# Fitting a minibinder to a bacterial cyclase

The surface covered on this bacterial cyclase is a largely hydrophobic patch where helical, strand and loop residues meet, with arginines along one side. A 66-residue minibinder rests two helices against it. Every structure and outcome here is a computed prediction, and none comes from a binding measurement.

Target sequence: MGVFVMSSEIAAPARDLFAWHQSPDALQRLIPPWERVTIEQRPASLGHGDEAILRMHVGPMSFRWVARHRDFIDRGDEGGEFTDEQMSGPFRRWVHRHLVRSTGAGQSVLEDRIEYELPMGRLGEWLAGWHVRRQLRRMFEYRHRVTRAAVESPQGTGSGGDR

Starting binder: QFTYEELKELFKEARREIKRAIKNADDPDEKARLEQRLKHFDNFAKWIFGGEKGYEEYERKIERRR

Predicted structure:
């Protein structure tokens, strides 16, 4: 089993940071520009049982990545959390926890925690693990940058907080 | 770089072994499990190698703009 964690301090209220993840365009904006992804199904909400379906394109080929949401908790001014679990996709197992917490007025932390298992033999999993972490690092560095820009902007329409 | 090429060869060999096991499986349940394993393996290979290639192309595009 592998674990990947990335945390960023965000200069925005935790309520706004958490609400941004619920916005209808967040999923699209979090797709890195080097990935060829079609959103086949947007989840109705981050609530339990709602699914996102992505089609990942690689040259002339593609495959689906189906993620189901669970463990949604809204903590208001203190943030919240939710989890997406792979139902179908490239990993043997993938559980992605999204955590948002307040660290003070107008200050918060965004944390992404991924527990995964590779569909590989023992040696191949060890060698592939480094490459998986590198690819996840690239992806989540992009995602945290986009999220920060969206919630720290005074004119951002992606924020769902009361102003 | 050296690890990337070795990983490709490792994936090619592992894939051949899975296909060989499918061909040799007599039990329908075992064959189905092996076919699912091959599907996951192929999707993972697409993800890891496709993502690396996509990122390298993106990085070159950005470098040329500077």
């Amino acid at each position: 089993m592998g674990v990947f964690v990335m945390s960023s301090e965000i200069a925005a209220p935790a309520r706004d940071l958490f609400a941004w993840h619920q916005s209808p365009d967040a999923l699209q904006r979090l797709i890195p520009p080097w990935e060829r992804v079609t959103i086949e199904q947007r989840p109705a909400s981050l609530g339990h049982g709602d699914e996102a379906i992505l089609r990942m394109h690689v040259g002339p080929m593609s495959f689906r990545w189906v993620a189901r949401h669970r463990d949604f908790i809204d903590r208001g001014d203190e943030g919240g959390e939710f989890t997406d679990e792979q139902m179908s996709g490239p990993f043997r197992r993938w559980v992605h926890r999204h955590l948002v917490r307040s660290t003070g007025a107008g200050q918060s932390v965004l944390e992404d925690r991924i527990e995964y298992e590779l569909p590989m033999g023992r040696l191949g999993e060890w060698l592939a693990g480094w490459h998986v972490r590198r690819q996840l690092r690239r992806m989540f560095e992009y995602r945290h940058r986009v999220t920060r820009a969206a919630v720290e902007s005074p004119q951002g329409t992606g924020s769902g907080g009361d102003r | 770089q050296f690890t990337y090429e070795e990983l490709k060869e490792l994936f090619k060999e592992a894939r051949r072994e899975i296909k060989r096991a499918i061909k040799n499986a007599d039990d329908p349940d075992e064959k189905a499990r092996l076919e699912q394993r091959l599907k996951h393996f192929d999707n993972f290979a697409k993800w890891i190698f496709g993502g690396e290639k996509g990122y390298e192309e993106y990085e070159r595009k950005i470098e040329r703009r500077r």

Each trial makes substitutions in the binder and is compared with the running best, initially the starting design.

## Trial 1: Y4D and Y55P

Problem: What happens with Y4D in the first helix and Y55P in the second?

Solution: Predicted affinity is far lower, and both are discarded. Tyr4 originally grazes target His131, while Tyr55 lies against target Trp34 and Arg138. The variant has no reliable pose. Proline may disrupt the helix, but the two effects cannot be separated.

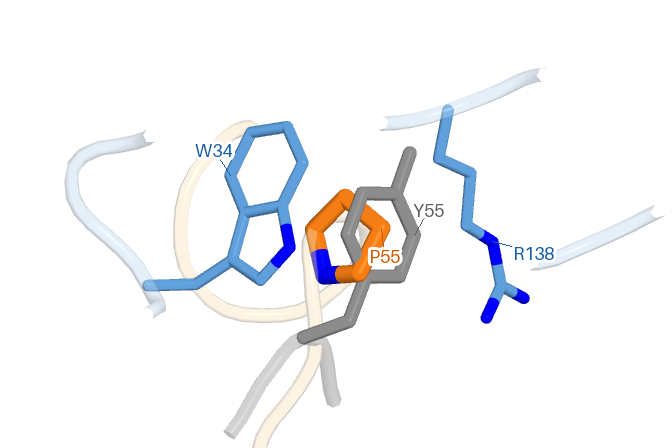
Y55P overlaid on the earlier pose near Trp34 and Arg138, with the old side chain gray, the new one orange and target residues blue. Each close-up shows one of several predicted models, with close polar atoms joined by dashes; some don't hold up in repeat predictions, and the text doesn't count them.

## Trial 2: L10F and E52D

Problem: How do L10F in the first helix and E52D in the second fare?

Solution: Predicted binding is about unchanged, so neither is kept. Leu10 only brushes target Leu127, whereas phenylalanine packs there and on Met120, Leu123 and Gly124. Binder Leu7 loses target His131. Aspartate, though shorter, preserves glutamate's salt bridges to target Arg134 and Arg138.

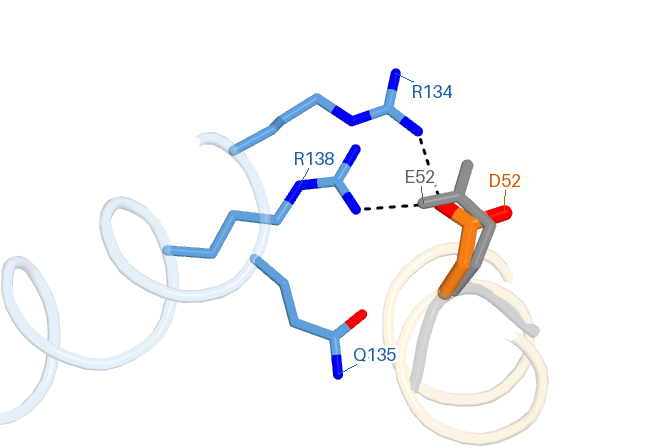
E52D beside target Arg134, Gln135 and Arg138.

## Trial 3: Y58F

Problem: Does Y58F, removing a hydroxyl from the second helix, matter?

Solution: The calculation is essentially indifferent, and tyrosine stays. Both rings rest on Pro33 and Trp34 in a target loop, suggesting that the hydroxyl contributes little.

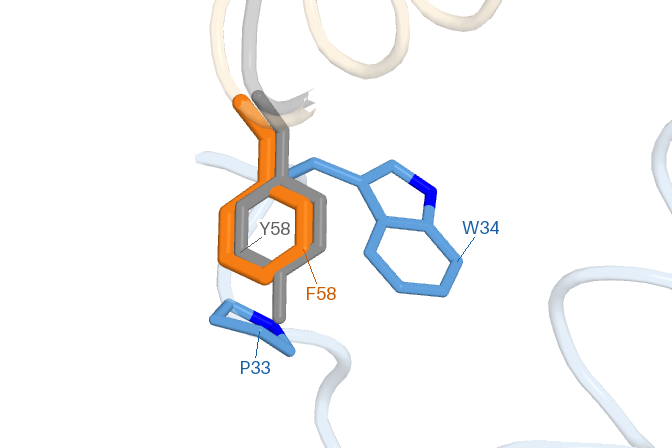
Y58F beside target Pro33 and Trp34.

## Trial 4: L7N and F44T

Problem: What follows from L7N and F44T, one polar residue in each helix?

Solution: The pair is strongly disfavored by the calculation and dropped. Phe44 nestles among target Pro90, Phe91, Leu118, Pro119, Met120 and Val132. Threonine retains only the packing on Pro119 and Met120, and hydrogen-bonds to the Pro90 backbone. Asn7 gives up leucine's contact with target Ala128 and hydrogen-bonds to His131. The new bonds apparently cannot repay the lost hydrophobic burial.

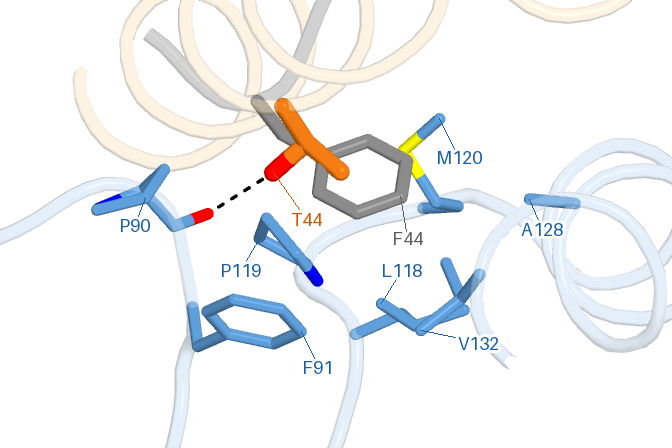
F44T among target Pro90, Phe91, Leu118, Pro119, Met120, Ala128 and Val132.

## Trial 5: Y58I

Problem: What does Y58I, trading a ring for a branched chain, do?

Solution: Predicted binding is weaker, so Tyr58 remains. Isoleucine touches target Trp34 but loses Pro33. Since phenylalanine keeps both, a flat ring seems better able to span this loop.

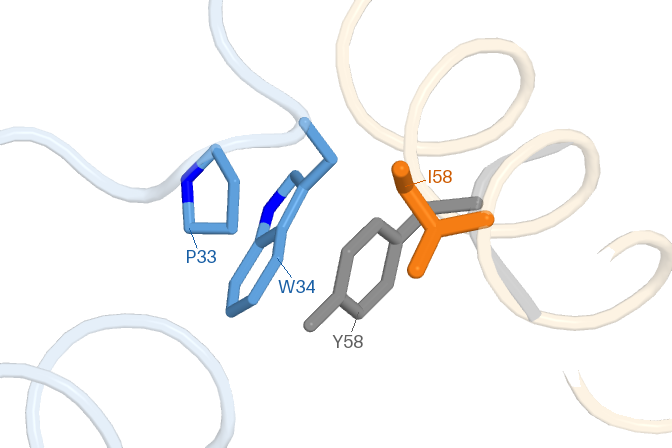
Y58I beside target Pro33 and Trp34.

## Trial 6: N43A and E52Q

Problem: How does the second helix respond to N43A and E52Q?

Solution: Predicted affinity holds level, and neither is adopted. Alanine meets target Phe63 and Pro90 just as asparagine does. Glutamine replaces the salt bridges with a hydrogen bond to target Arg138, so the negative charge may be dispensable.

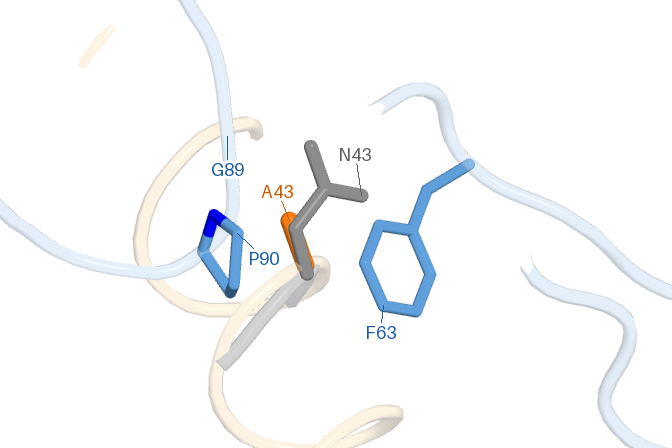
N43A near target Phe63, Gly89 and Pro90.

## Trial 7: I48L and G54V

Problem: What comes of I48L with G54V, both in the second helix?

Solution: Predicted affinity is lower, and the pair is set aside. Ile48 packs on target His131 and Val132; leucine loses Val132, though it makes a backbone hydrogen bond to Gln135. Binder Trp47 also loses target Trp65. Valine, like glycine, scarcely reaches target Trp34. Looser packing is a plausible cause, but either substitution could be responsible.

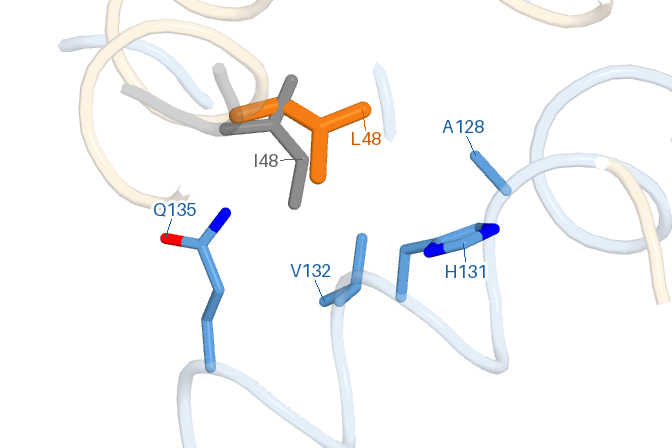
I48L near target Ala128, His131, Val132 and Gln135.

## Trial 8: Y55L

Problem: How does Y55L, an aromatic-to-aliphatic change, compare?

Solution: The calculation disfavors it, and Tyr55 stays. Leucine still meets target Trp34 and Arg138, and binder Glu59 even gains a salt bridge to Arg138. The contacts alone do not explain the loss; perhaps tyrosine's ring lies better against indole and guanidinium groups.

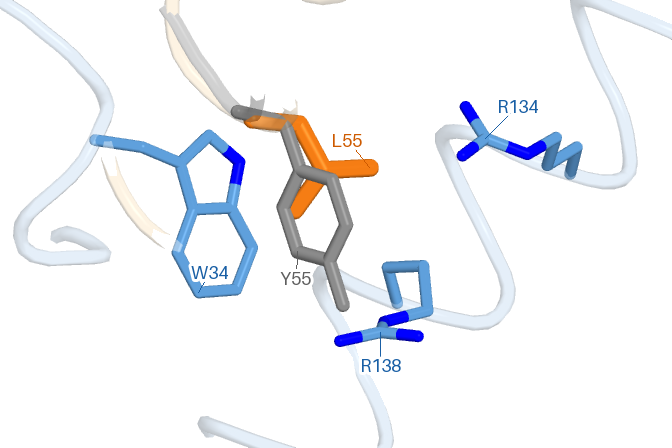
Y55L near target Trp34, Arg134 and Arg138.

## Trial 9: F41I

Problem: What is the effect of F41I in the second helix?

Solution: Predicted binding hardly moves, so phenylalanine is retained. Contact shifts from target Met120 to neighboring Pro119, while binder Tyr4 gains a hydrogen bond to target Arg134. Either hydrophobic shape seems acceptable beside this loop.

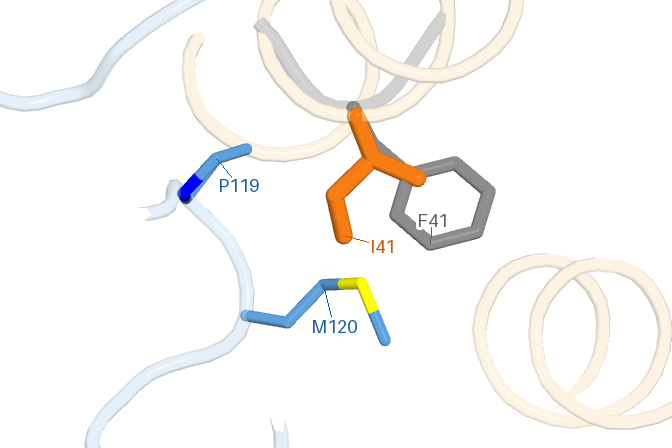
F41I beside target Pro119 and Met120.

## Trial 10: Y4F and G54P

Problem: Where do Y4F and G54P leave the design?

Solution: Predicted binding is weaker, and neither goes forward. Phe4 and Pro54 pack on target His131 and Trp34 respectively, which their predecessors only skim. Added contact does not explain a loss. Proline may strain the helix, or the missing hydroxyl may matter.

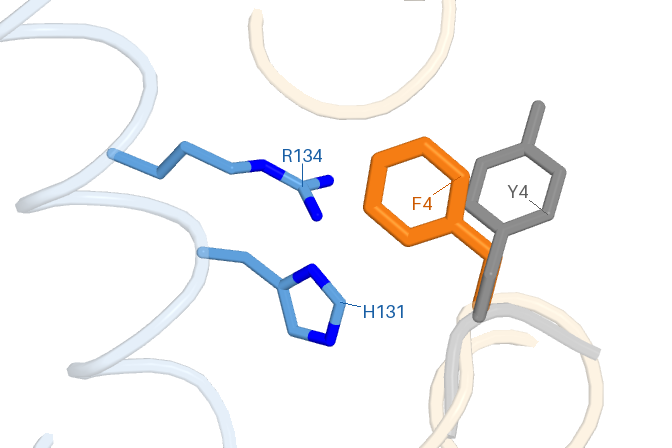
Y4F near target His131 and Arg134.

## Trial 11: W47E

Problem: What does W47E, placing an acid in the second helix, bring?

Solution: Predicted affinity is much lower, so tryptophan stays. Trp47 sits among target Trp65, Pro90, Phe91, Val132, Gln135 and Leu136; with glutamate, no dependable pose emerges. Removing the large ring and putting a charge in this mostly nonpolar pocket probably destroys an anchor.

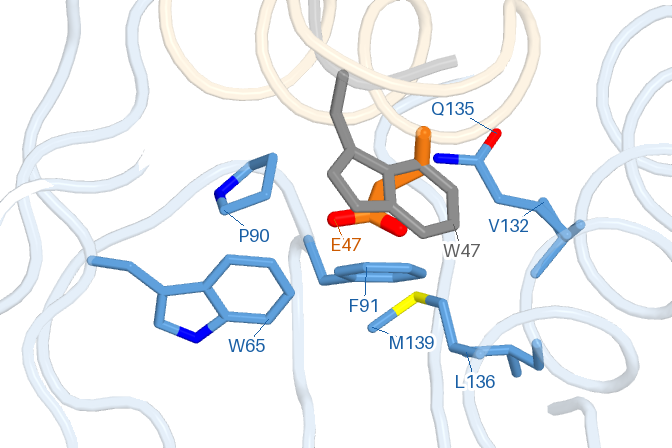
W47E overlaid on the earlier pose among target Trp65, Pro90, Phe91, Val132, Gln135, Leu136 and Met139.

## Trial 12: N43V

Problem: Does N43V, a polar-to-nonpolar change, shift the prediction?

Solution: It comes out about even and is not kept. Valine touches target Phe63 and Pro90, as asparagine and alanine do, though binder Trp47 loses target Leu136. Polarity appears unimportant at position 43.

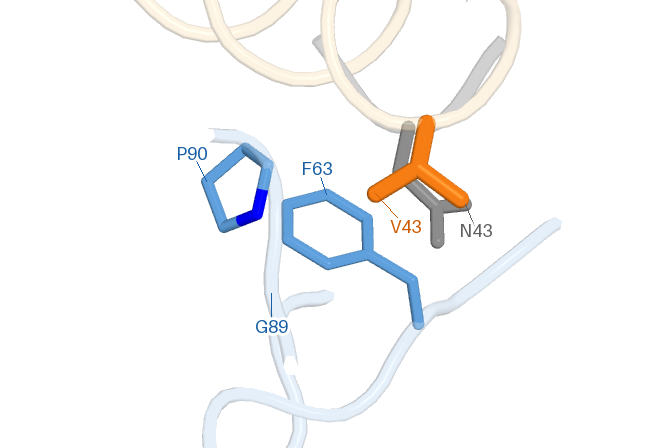
N43V near target Phe63, Gly89 and Pro90.

## Trial 13: H40T

Problem: How does H40T in the second helix fare?

Solution: Predicted affinity is higher, and this becomes the running best. His40 rests on target Pro119, while threonine reaches Phe91 as well. Binder Leu10 also settles against target Met120 and Leu127. The compact, branched side chain may let the binder sit more snugly against these loops.

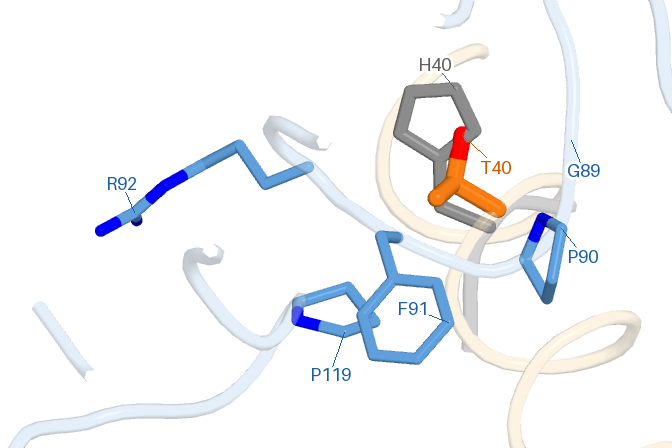
H40T near target Gly89, Pro90, Phe91, Arg92 and Pro119.

## Trial 14: L10K and E52R

Problem: What happens when L10K and E52R add positive charge?

Solution: Predicted binding is much the same, and neither is retained. Lysine keeps leucine's contact with target Leu127 but loses Met120. Arg52 forfeits the salt bridges and merely grazes target Gln135. Those bridges appear to add little, perhaps because water competes for the charges.

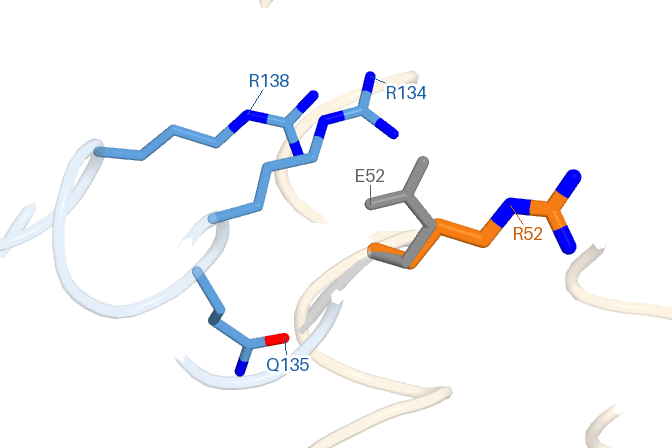
E52R beside target Arg134, Gln135 and Arg138.

## Trial 15: Q1H

Problem: What does Q1H do at the binder's N-terminus?

Solution: Predicted affinity is effectively unchanged, leaving the running best in place. Glutamine and histidine both lean on target Trp130, and the ring offers no evident advantage.

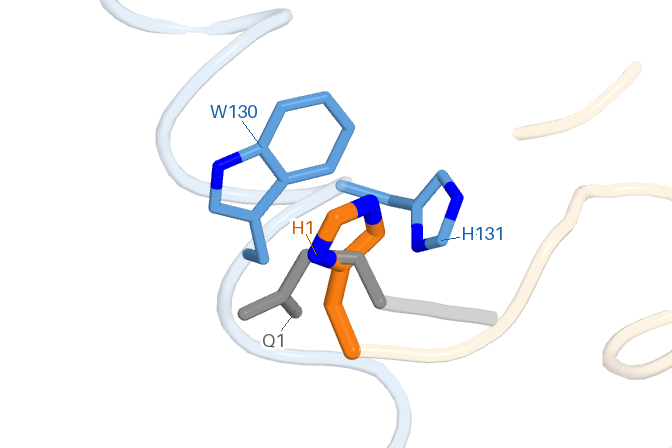
Q1H near target Trp130 and His131.

## Trial 16: L10I and Y55W

Problem: What results from L10I together with Y55W?

Solution: Predicted binding is far weaker, and both are dropped. Trp55 leaves tyrosine's place against target Trp34 and Arg138 for the stretch from Val58 to Met61. Ile10 keeps target Leu127 but loses Met120, and binder Glu52 loses its bridge to target Arg134. The bulkier ring may not fit the original site, though it is not tested alone.

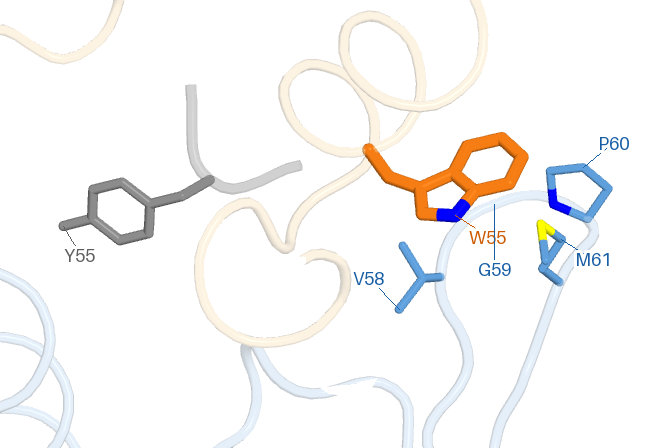
Y55W near target Val58, Gly59, Pro60 and Met61, with the old binder overlaid on the new pose.

## Trial 17: L7F and F41D

Problem: How does the calculation treat L7F with F41D?

Solution: It disfavors the pair, so neither is kept. Phe7 holds target Ala128 but exchanges His131 for Leu127. Asp41 still touches target Met120, putting a charge against a nonpolar side chain, and binder Thr40 loses target Phe91. Either the charge or the added bulk could be costly.

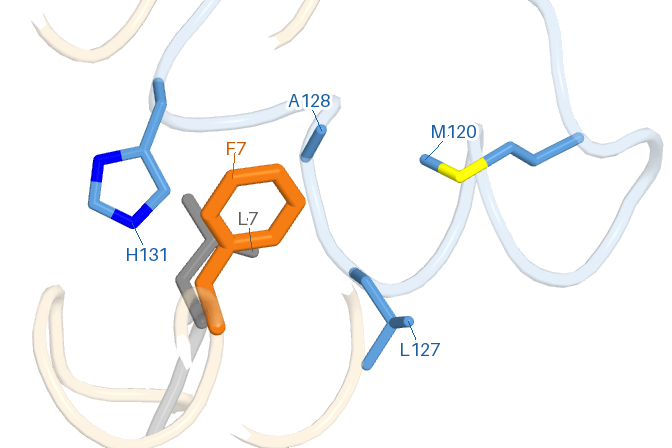
L7F near target Met120, Leu127, Ala128 and His131.

## Trial 18: Q1H and A14L

Problem: What happens when Q1H accompanies A14L in the first helix?

Solution: The calculation favors the pair, which becomes the running best. His1 stays on target Trp130; since Q1H alone is neutral, A14L probably supplies the gain. Alanine skims target Met120, and leucine also brushes Leu123 and Leu127. Binder Leu7 gains target Leu127 and binder Phe44 gains target Ala128, while binder Leu10 loosens. Leucine may act by reseating its neighbors.

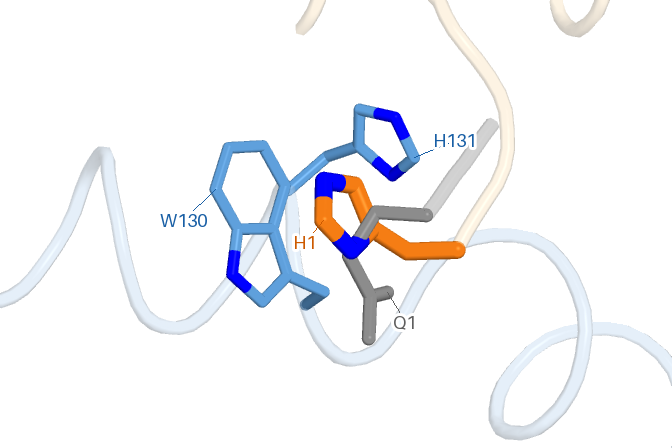
Q1H beside target Trp130 and His131.

## Trial 19: L10G and N43A

Problem: What follows from shrinking two side chains with L10G and N43A?

Solution: Predicted affinity stays about level, and the running best stands. Glycine, like leucine, hardly meets target Leu127, and Ala43 keeps target Phe63 and Pro90. Binder Phe11 shifts from target Met120 to Leu127 and Ala128, and binder Leu14 packs on target Leu123, possibly compensating.

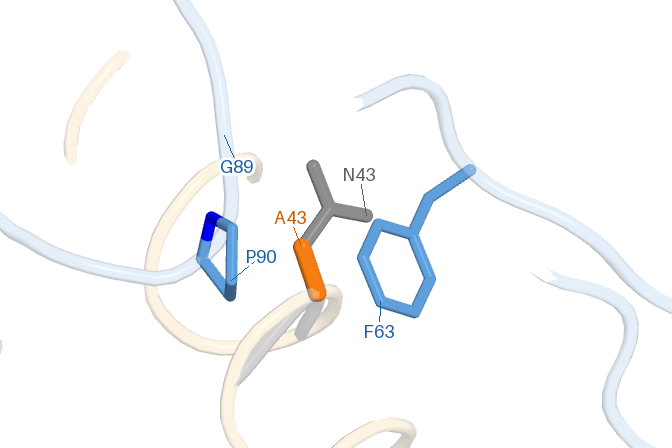
N43A near target Phe63, Gly89 and Pro90.

## The final design

The best design overall comes from trial 18 and carries Q1H, A14L and H40T. Its predicted binding is stronger than the starting design's, and its interface is modelled with confidence.

Final binder: HFTYEELKELFKELRREIKRAIKNADDPDEKARLEQRLKTFDNFAKWIFGGEKGYEEYERKIERRR

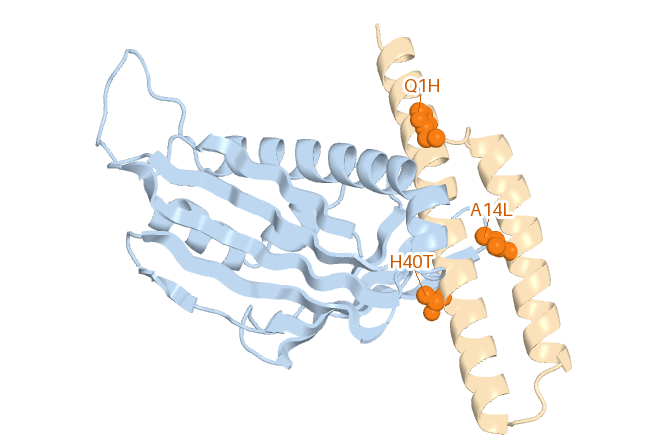
The final complex, with the target pale blue, the binder pale orange and side chains that differ from the start as orange spheres.

## What this target wants

The predictions favor a hydrophobic core built on binder Trp47 and Phe44, set between target Pro90, Phe91 and Val132. Binder Leu7 and Ile48 add aliphatic packing by target His131, although the evidence for positions 7, 44 and 48 comes only from paired substitutions.

Against target Trp34, the predictions favor aromatic rings: tyrosine at binder position 55, and tyrosine or phenylalanine at 58. Threonine suits position 40, leucine appears to suit 14, and 41 accepts phenylalanine or isoleucine. Positions 1, 10, 43 and 52 tolerate the most change, even the loss of salt bridges at 52.

The calculations argue against a charge at 47 and aliphatic replacements at 55 or 58. Paired trials also caution against polar replacements at 7, 41 and 44, proline in the second helix, and tryptophan at 55.